# Design review: a minibinder for an archaeal glycosyltransferase 2-like domain-containing protein

Target sequence: MKQKVFAVIPAHNEENHIYDTISRTKKYVNKVIVVDDGSKDKTGEMAKKAKAIVLRHLVNLGKGASLKTGCDYAIKNKADIIIAIDADAQHDPKEIPNFLENIKKYDVVLSHRKRNKNMPLVLRFGNMVINKTTRFLYGIKIKDSQCGYRTFTSKAYKRLRWKASDYSMESEMIARIGKYKLSYTEIPIKTIYSDKYKGTTIFDGIKIVFNLLMWKLNNI

Starting binder, 66 residues: MSEKEKARKIIELLLEAGREVVAPFIEYVIGGDSGEESEERNMEIMDELLDDIEYRLRRKIRRVLQ

Here is the predicted structure of the unmutated complex.
């Protein structure tokens, strides 16, 4: 592996998943960075046990802040490629080779989850509106703007580096791909869904559309 | 036209496009037949209707920005 590949894992109260996530991820990358975002459980302890590089926030600052802390650290430590992975074990590290193959051709590799058949029709419509809004405003054609399993080059990160502290950074990143005309692709990943729908609410969808509009008007 | 006038017109066009979605949303998303095949067909119809609304909106905005 000639390029340095760092995985960045934002974590908050994930003591039950973080050890296994790190251990499985280490097989595919040069370094694993965990950002312990003010956890009150043993998340940081378990991450150290798994021999990740652990960065700690004193309080919960949000997913966007945590991922930025880890990515900034990765850049300082000469990462060439950054992989963002959620701490909750829903992202299978076996997908990493597919991300790494695609990042050879693109600045950013996004992913999409397969459609959750338990999703109410209103929320499926909301996702369609989000996707069309994204395409309309930024020229970015994607199926899943909210999946956090993403890979980008360290060079691309300089353009992608988001301001949002919370989960809206995922949409902000898409807007920045469009603004700076970065090359991108979107690959499918497997996700295990429960019988009950868990995910974006109607209000989350409205906020995403509003944020996309405001970022466009403010020339992000 | 001033930049403020252009911005106001564009906001009005965005609101108009939003209103154009209401009747199809009620018909195909709220009031449509249930069942996996029917729901898929309804979402395909909405996809096409949204594309048409977007196409017309883009043309109207382009005229404002000239």
């Amino acid at each position: 592996m000639k390029q340095k590949v760092f995985a960045v894992i934002p974590a908050h109260n994930e003591e039950n998943h973080i050890y296994d996530t790190i251990s499985r991820t280490k097989k595919y990358v040069n370094k694993v960075i965990v950002v312990d975002d003010g956890s009150k459980d043993k998340t940081g302890e378990m991450a150290k046990k798994a021999k990740a590089i652990v960065l700690r926030h004193l309080v919960n600052l949000g997913k966007g802040a945590s991922l930025k802390t880890g990515c900034d650290y990765a850049i300082k430590n000469k990462a060439d490629i950054i992989i963002a992975i959620d701490a909750d074990a829903q992202h299978d590290p076996k997908e990493i080779p597919n991300f790494l193959e695609n990042i050879k051709k693109y600045d950013v590799v996004l992913s999409h989850r397969k459609r959750n058949k338990n999703m109410p029709l209103v929320l499926r419509f909301g996702n369609m509106v989000i996707n069309k809004t994204t395409r309309f405003l930024y020229g970015i054609k994607i199926k899943d703007s909210q999946c956090g399993y993403r890979t980008f080059t360290s060079k691309a990160y300089k353009r992608l580096r988001w301001k949002a502290s919370d989960y809206s950074m995922e949409s902000e990143m898409i807007a920045r791909i469009g603004k700076y005309k970065l090359s991108y692709t979107e690959i499918p990943i497997k996700t295990i869904y429960s019988d009950k729908y868990k995910g974006t609410t109607i209000f989350d969808g409205i906020k995403i559309v509003f944020n996309l509009l405001m970022w466009k008007l403010n020339n992000i | 036209m001033s930049e403020k006038e252009k911005a106001r017109k564009i906001i009005e066009l965005l609101l108009e496009a939003g209103r154009e979605v209401v009747a199809p949303f009620i018909e195909y998303v709220i009031g449509g037949d249930s069942g996996e095949e029917s729901e898929e067909r309804n979402m395909e119809i909405m996809d096409e209707l949204l594309d048409d609304i977007e196409y017309r909106l883009r043309r109207k905005i382009r005229r404002v920005l000239q």

The site on this archaeal glycosyltransferase 2-like domain-containing protein is mostly helical. Target residues Leu121, Val122, Phe125, Met128 and Phe136 form a hydrophobic strip, bordered by positively charged Arg115, Lys117, Arg124, Lys132 and Arg135. In the starting design, binder helix 1 gathers around target Phe125, while helix 2 runs along the strip and pairs acidic side chains with its border.

Nothing here is measured in a lab: every structure and outcome is a computed prediction. Each trial mutates the running best and is compared with it.

## Helix 2 and the charged border

Trial 1 combines p.Asp51Asn and p.Arg58Glu in the binder, and the predicted binding verdict is much worse. Beforehand, binder Asp51 forms salt bridges with target Lys132 and Arg135, and binder Arg58 lies against target Phe136. The variant cannot be placed reliably on the target, so its contacts are unknown. Asparagine keeps roughly the shape of aspartate without its charge, while glutamate shortens the side chain at position 58 and reverses its charge. Either mutation could be responsible, and neither is kept.

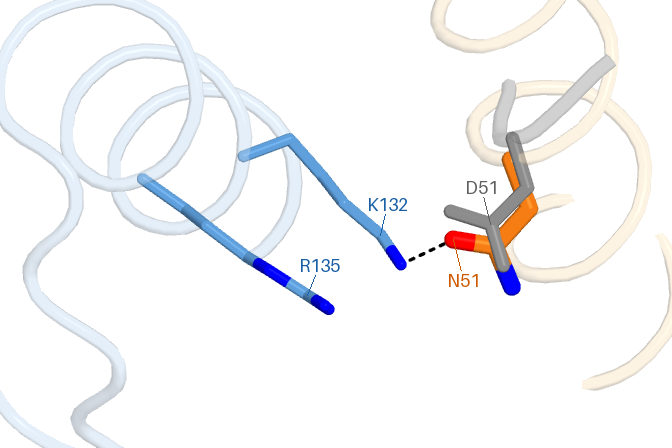
Binder p.Asp51Asn beside target Lys132 and Arg135, with the old side chain in gray, the new one in orange and target residues in blue. Each close-up shows one of several predicted models, with close polar atoms joined by dashes; a bond that most other predictions lack is treated as absent in the text.

Trial 2 makes p.Ser38Ala, after which the binder is expected to gain affinity over the running best. Neither serine nor alanine holds a lasting contact with the target, so the contacts do not explain the gain. Alanine favors a helical backbone more than serine does and may steady this end of helix 2. The mutation is carried forward.

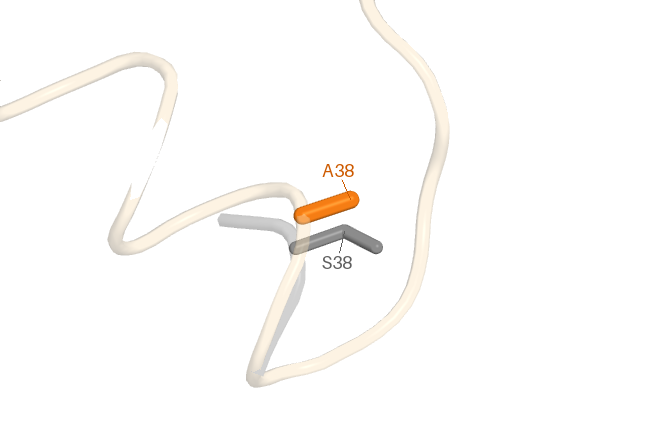
Binder p.Ser38Ala, with no target residue near enough to draw.

In trial 3, p.Glu39Asp makes the modelled interaction weaker than that of the running best. Both side chains rest against target Leu121, and both carry a negative charge. Aspartate is one methylene shorter and generally less comfortable in a helix, which may matter in this sequence, but no lost contact accounts for the result. Binder Glu39 stays.

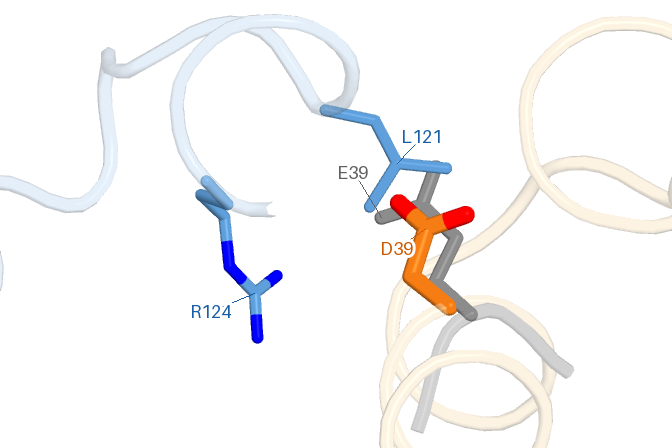
Binder p.Glu39Asp with target Leu121 and Arg124.

Trial 4 introduces p.Glu48Ala, which by the prediction probably lowers affinity for the target. Binder position 48 has no persistent target partner before or after, leaving the cause open. Removing a negative charge might weaken long-range attraction to this basic site. The mutation is dropped, and its contrast with trial 2 suggests that alanine's preference for helices is not enough to ensure a gain.

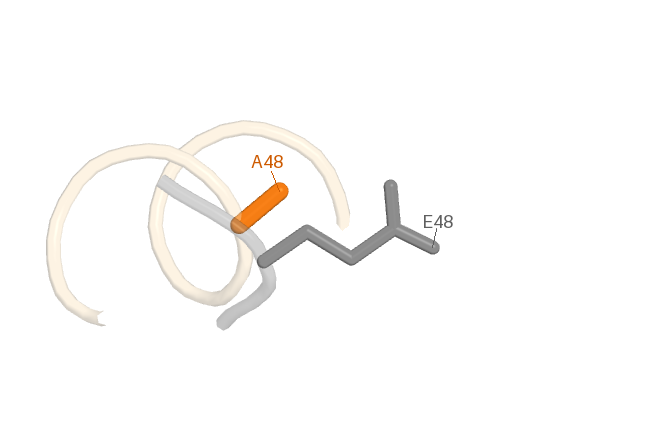
Binder p.Glu48Ala, with no target residue within drawing distance.

With p.Asn42Lys in trial 5, predicted binding suffers badly. Binder Asn42 makes no regular contact with the target, and the lysine variant has no dependable bound arrangement to inspect. An added positive charge near a basic surface is a possible liability, at least with the neighboring binder residues as they stand. The running best is unchanged.

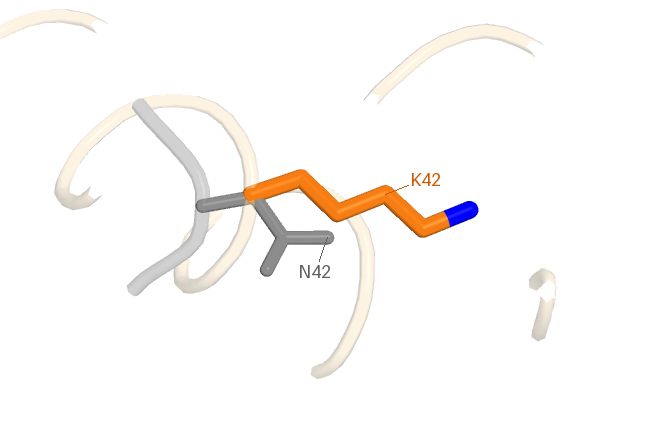
Binder p.Asn42Lys, with no target residue close enough to appear.

For trial 6, p.Glu39Arg in the binder, the computed verdict is far poorer binding. The original glutamate touches target Leu121, but where the arginine variant sits is uncertain. A long cation replaces an acid next to binder Glu40, which pairs with target Arg115 and Arg124, so both repulsion and crowding are plausible. The mutation is not kept.

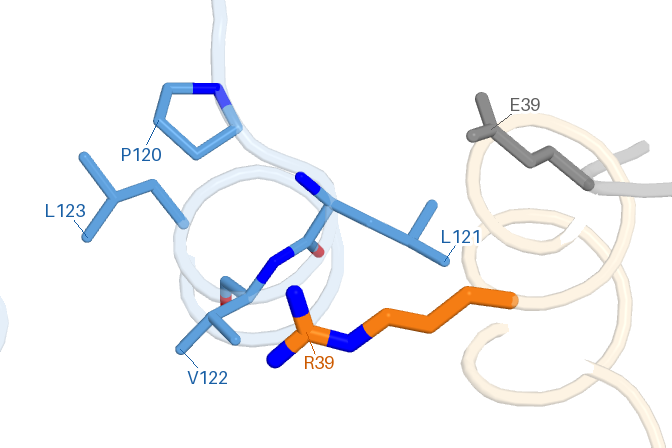
Binder p.Glu39Arg, laid onto the earlier design's pose, with target Pro120, Leu121, Val122 and Leu123.

## The hydrophobic strip from Leu121 to Phe136

After p.Phe25Tyr in trial 7, the binder is predicted to show a large loss in affinity. Binder Phe25, on helix 1, presses against target Phe125, and the variant yields no trustworthy complex. Tyrosine adds only a hydroxyl, but that group needs room and is costly to bury without a hydrogen-bond partner. This nonpolar patch may offer neither. Phenylalanine stays.

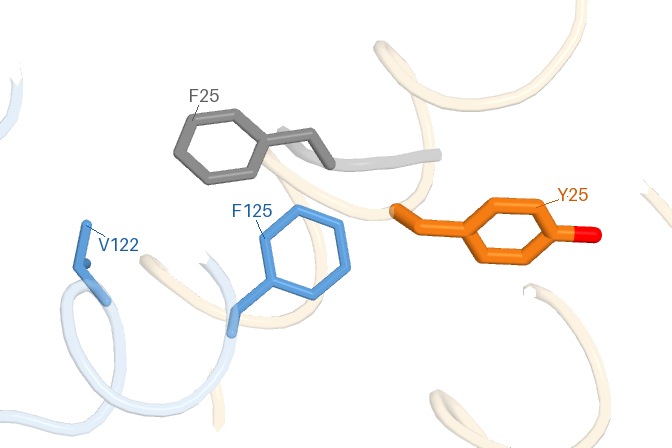
Binder p.Phe25Tyr with target Val122 and Phe125.

Relative to the running best, p.Glu39Tyr in trial 8 makes the computed interaction much weaker. Binder Glu39 lies against target Leu121, which might seem a good partner for an aromatic ring, yet the variant finds no convincing placement. Tyrosine and arginine both add bulk and remove the negative charge, and both fare far worse, whereas aspartate costs less. The position therefore appears to prefer an acid of modest size, and the tyrosine is discarded.

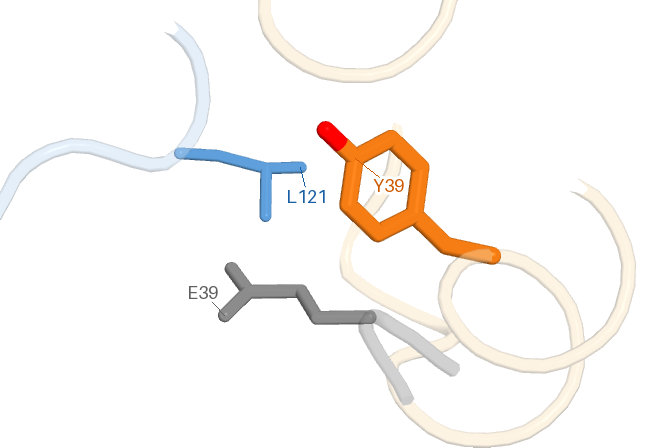
Binder p.Glu39Tyr, overlaid on the earlier design's pose, with target Leu121.

Trial 9 makes p.Leu50Ile, which according to the model probably lowers affinity sharply. In the running best, binder Leu50 nestles among target Phe125, Met128 and Lys132. No reliable contacts can be read for the variant. Isoleucine has the same size and similar hydrophobicity, but it branches closer to the backbone, which could spoil the fit or strain the helix. Shape seems to matter here, and leucine is retained.

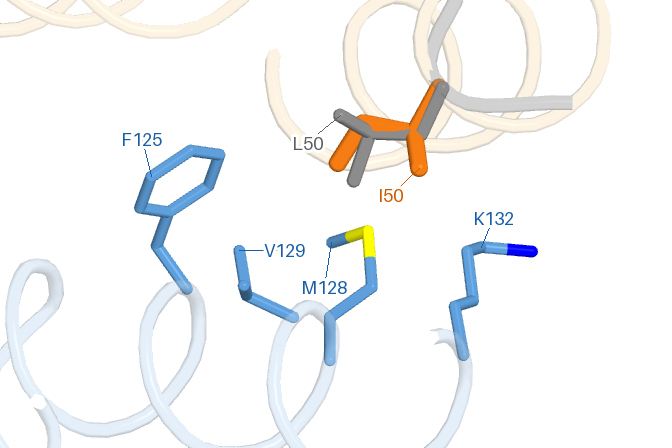
Binder p.Leu50Ile with target Phe125, Met128, Val129 and Lys132.

When trial 10 pairs p.Met43Gln with p.Leu57Phe, modelled binding suffers severely. Binder Met43 spans target Leu121, Arg124, Phe125 and Met128, while binder Leu57 meets target Phe136 at the other end of the strip. The variant's position on the target is unresolved. Glutamine puts a polar amide into a largely nonpolar setting, and phenylalanine brings a larger, rigid ring that may not fit. Their effects cannot be separated, and both are dropped.

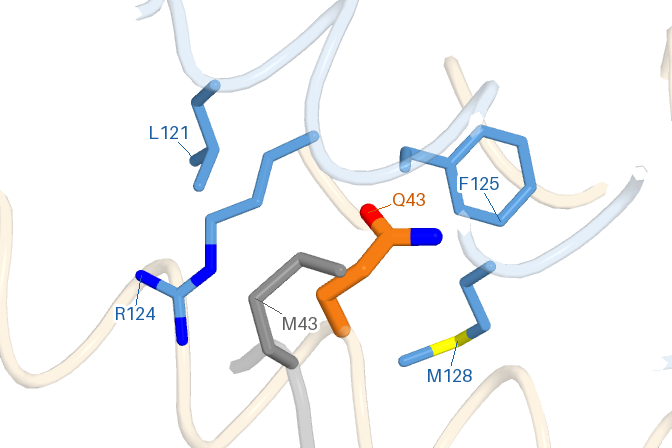
Binder p.Met43Gln, laid onto the earlier design's pose, with target Leu121, Arg124, Phe125 and Met128.

The predicted verdict on trial 11, p.Arg58Val, is greatly worsened binding. In the running best, binder Arg58 lies along target Phe136 and also forms a hydrogen bond to its backbone. The variant has no well-defined bound structure, but valine is much shorter and its side chain cannot donate a hydrogen bond. A need for arginine's reach and donor groups would also fit trial 1, although a second mutation clouds that comparison. Arginine stays.

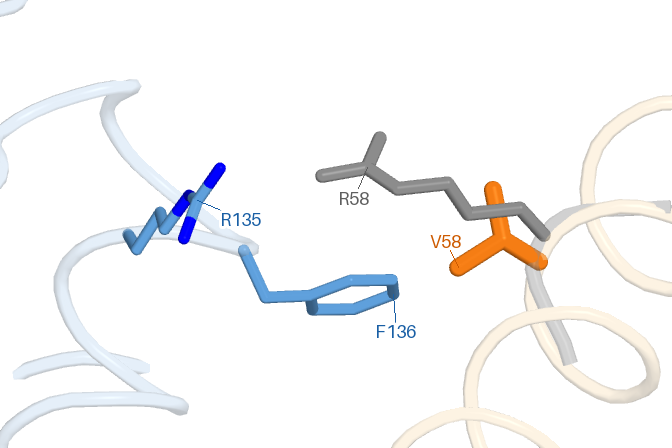
Binder p.Arg58Val, superimposed on the earlier design's pose, with target Arg135 and Phe136.

## The edge around Leu121, Arg115 and Arg124

Trial 12 combines p.Glu39Asp and p.Asn42Lys, after which the binder is expected to gain affinity over the running best. Binder Asp39 keeps the contact that glutamate makes with target Leu121, and binder Lys42 now touches that leucine too, which Asn42 does not reliably do.

Each mutation alone is a predicted loss on the same background, in trials 3 and 5, so the benefit belongs to the pair. The positions are about one helical turn apart. Aspartate may offset the lysine's charge while leaving it more room than glutamate does, although that is an inference. Both mutations join p.Ser38Ala in the running best.

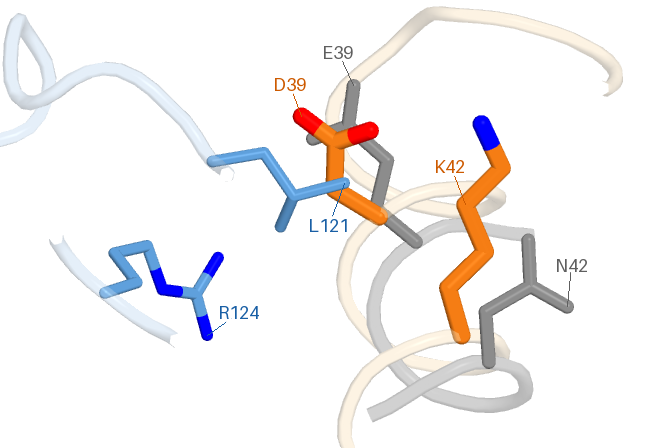
Binder p.Glu39Asp and p.Asn42Lys with target Leu121 and Arg124.

In trial 13, p.Glu40Val makes the predicted interaction far weaker than that of the running best. Binder Glu40 forms salt bridges with target Arg115 and Arg124, whereas valine keeps no consistent hold on the target. Binder Asp39 picks up a salt bridge to target Arg124, and binder Lys42 leaves target Leu121. The neighboring acid apparently cannot substitute for a glutamate placed to reach both arginines, and Glu40 is retained.

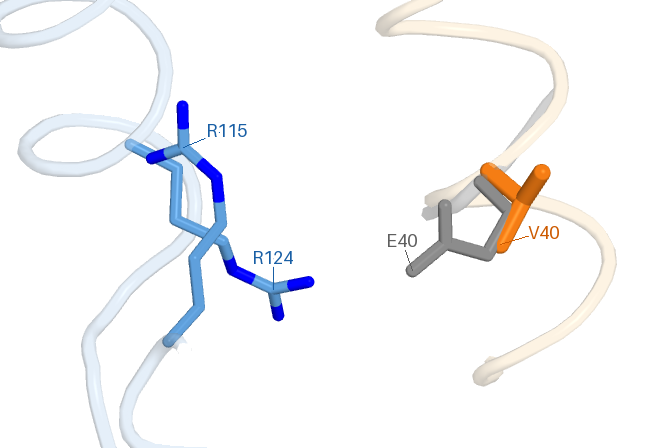
Binder p.Glu40Val with target Arg115 and Arg124.

## The patch around Phe125

Trial 14 introduces p.Pro24Ile, which by the prediction probably boosts affinity for the target. Binder Pro24 has no stable target contact, while isoleucine settles against target Phe125. Elsewhere, binder Leu50 gains contact with target Val129, binder Val29 and Lys42 lose target Leu121, and binder Met43 loses target Phe125.

The gain may come from better nonpolar cover of the phenylalanine, from restoring a backbone hydrogen-bond donor to helix 1, or from both. It also suggests that the contact between binder Lys42 and target Leu121 is dispensable. The mutation is carried forward.

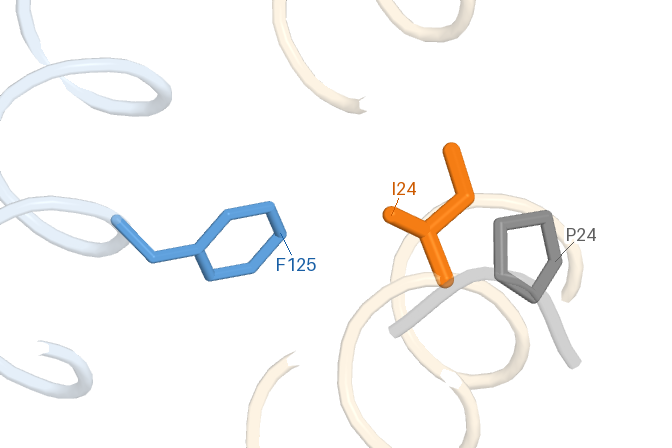
Binder p.Pro24Ile with target Phe125.

With p.Met43Ile in trial 15, computed binding is essentially unaffected. Isoleucine touches target Leu121, Arg124 and Met128, just as methionine does. This position seems to accept another hydrophobic side chain of similar size, including the branched shape that fares so poorly at position 50. With no clear gain, the running best keeps Met43.

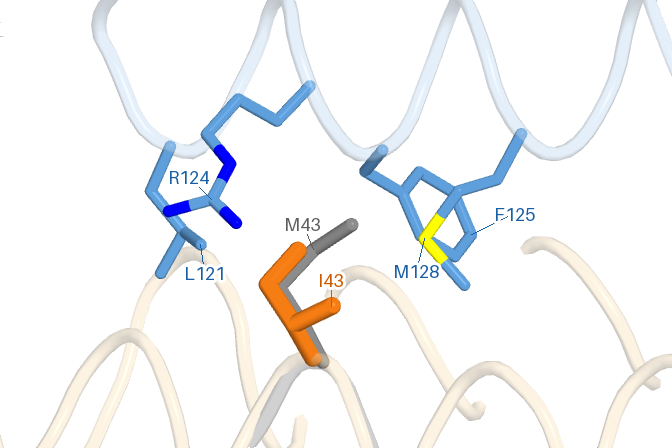
Binder p.Met43Ile with target Leu121, Arg124, Phe125 and Met128.

## The whole interface

The best design overall comes from trial 14 and carries p.Pro24Ile, p.Ser38Ala, p.Glu39Asp and p.Asn42Lys. Its predicted binding is far better than that of the start, and its interface is modelled with confidence. Binder Leu14 now touches target Leu213, while the starting salt bridge between binder Glu36 and target Lys117 no longer appears.

Final binder: MSEKEKARKIIELLLEAGREVVAIFIEYVIGGDSGEEADERKMEIMDELLDDIEYRLRRKIRRVLQ

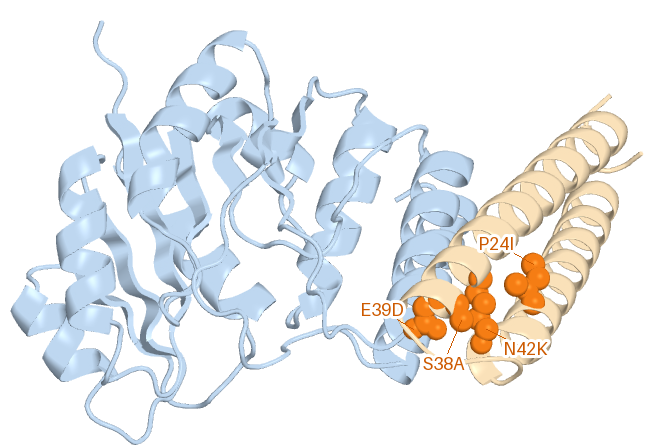
The final complex, with the target in pale blue, the binder in pale orange and the side chains that differ from the start as orange spheres.

The predictions favor a binder that covers the hydrophobic strip closely and meets its basic border with acids. Nonpolar binder residues Val21, Ile24, Phe25, Val29 and Met46 surround target Phe125. Against target Met128, binder position 43 takes methionine or isoleucine, while position 50 prefers leucine. Binder Leu57 and the long side chain of Arg58 cover target Phe136. Along the border, binder Glu40 pairs with target Arg115 and Arg124, and binder Asp47, Asp51 and Glu54 between them engage target Lys132 and Arg135. Of these acids, only Glu40 is tested alone.

The predictions also favor alanine at binder position 38 and an acid at 39, with Asp39 and Lys42 introduced together rather than singly. They argue against a hydroxyl on Phe25, bulky nonacidic residues at 39, alanine in place of Glu48, isoleucine at 50, and valine in place of Glu40 or Arg58.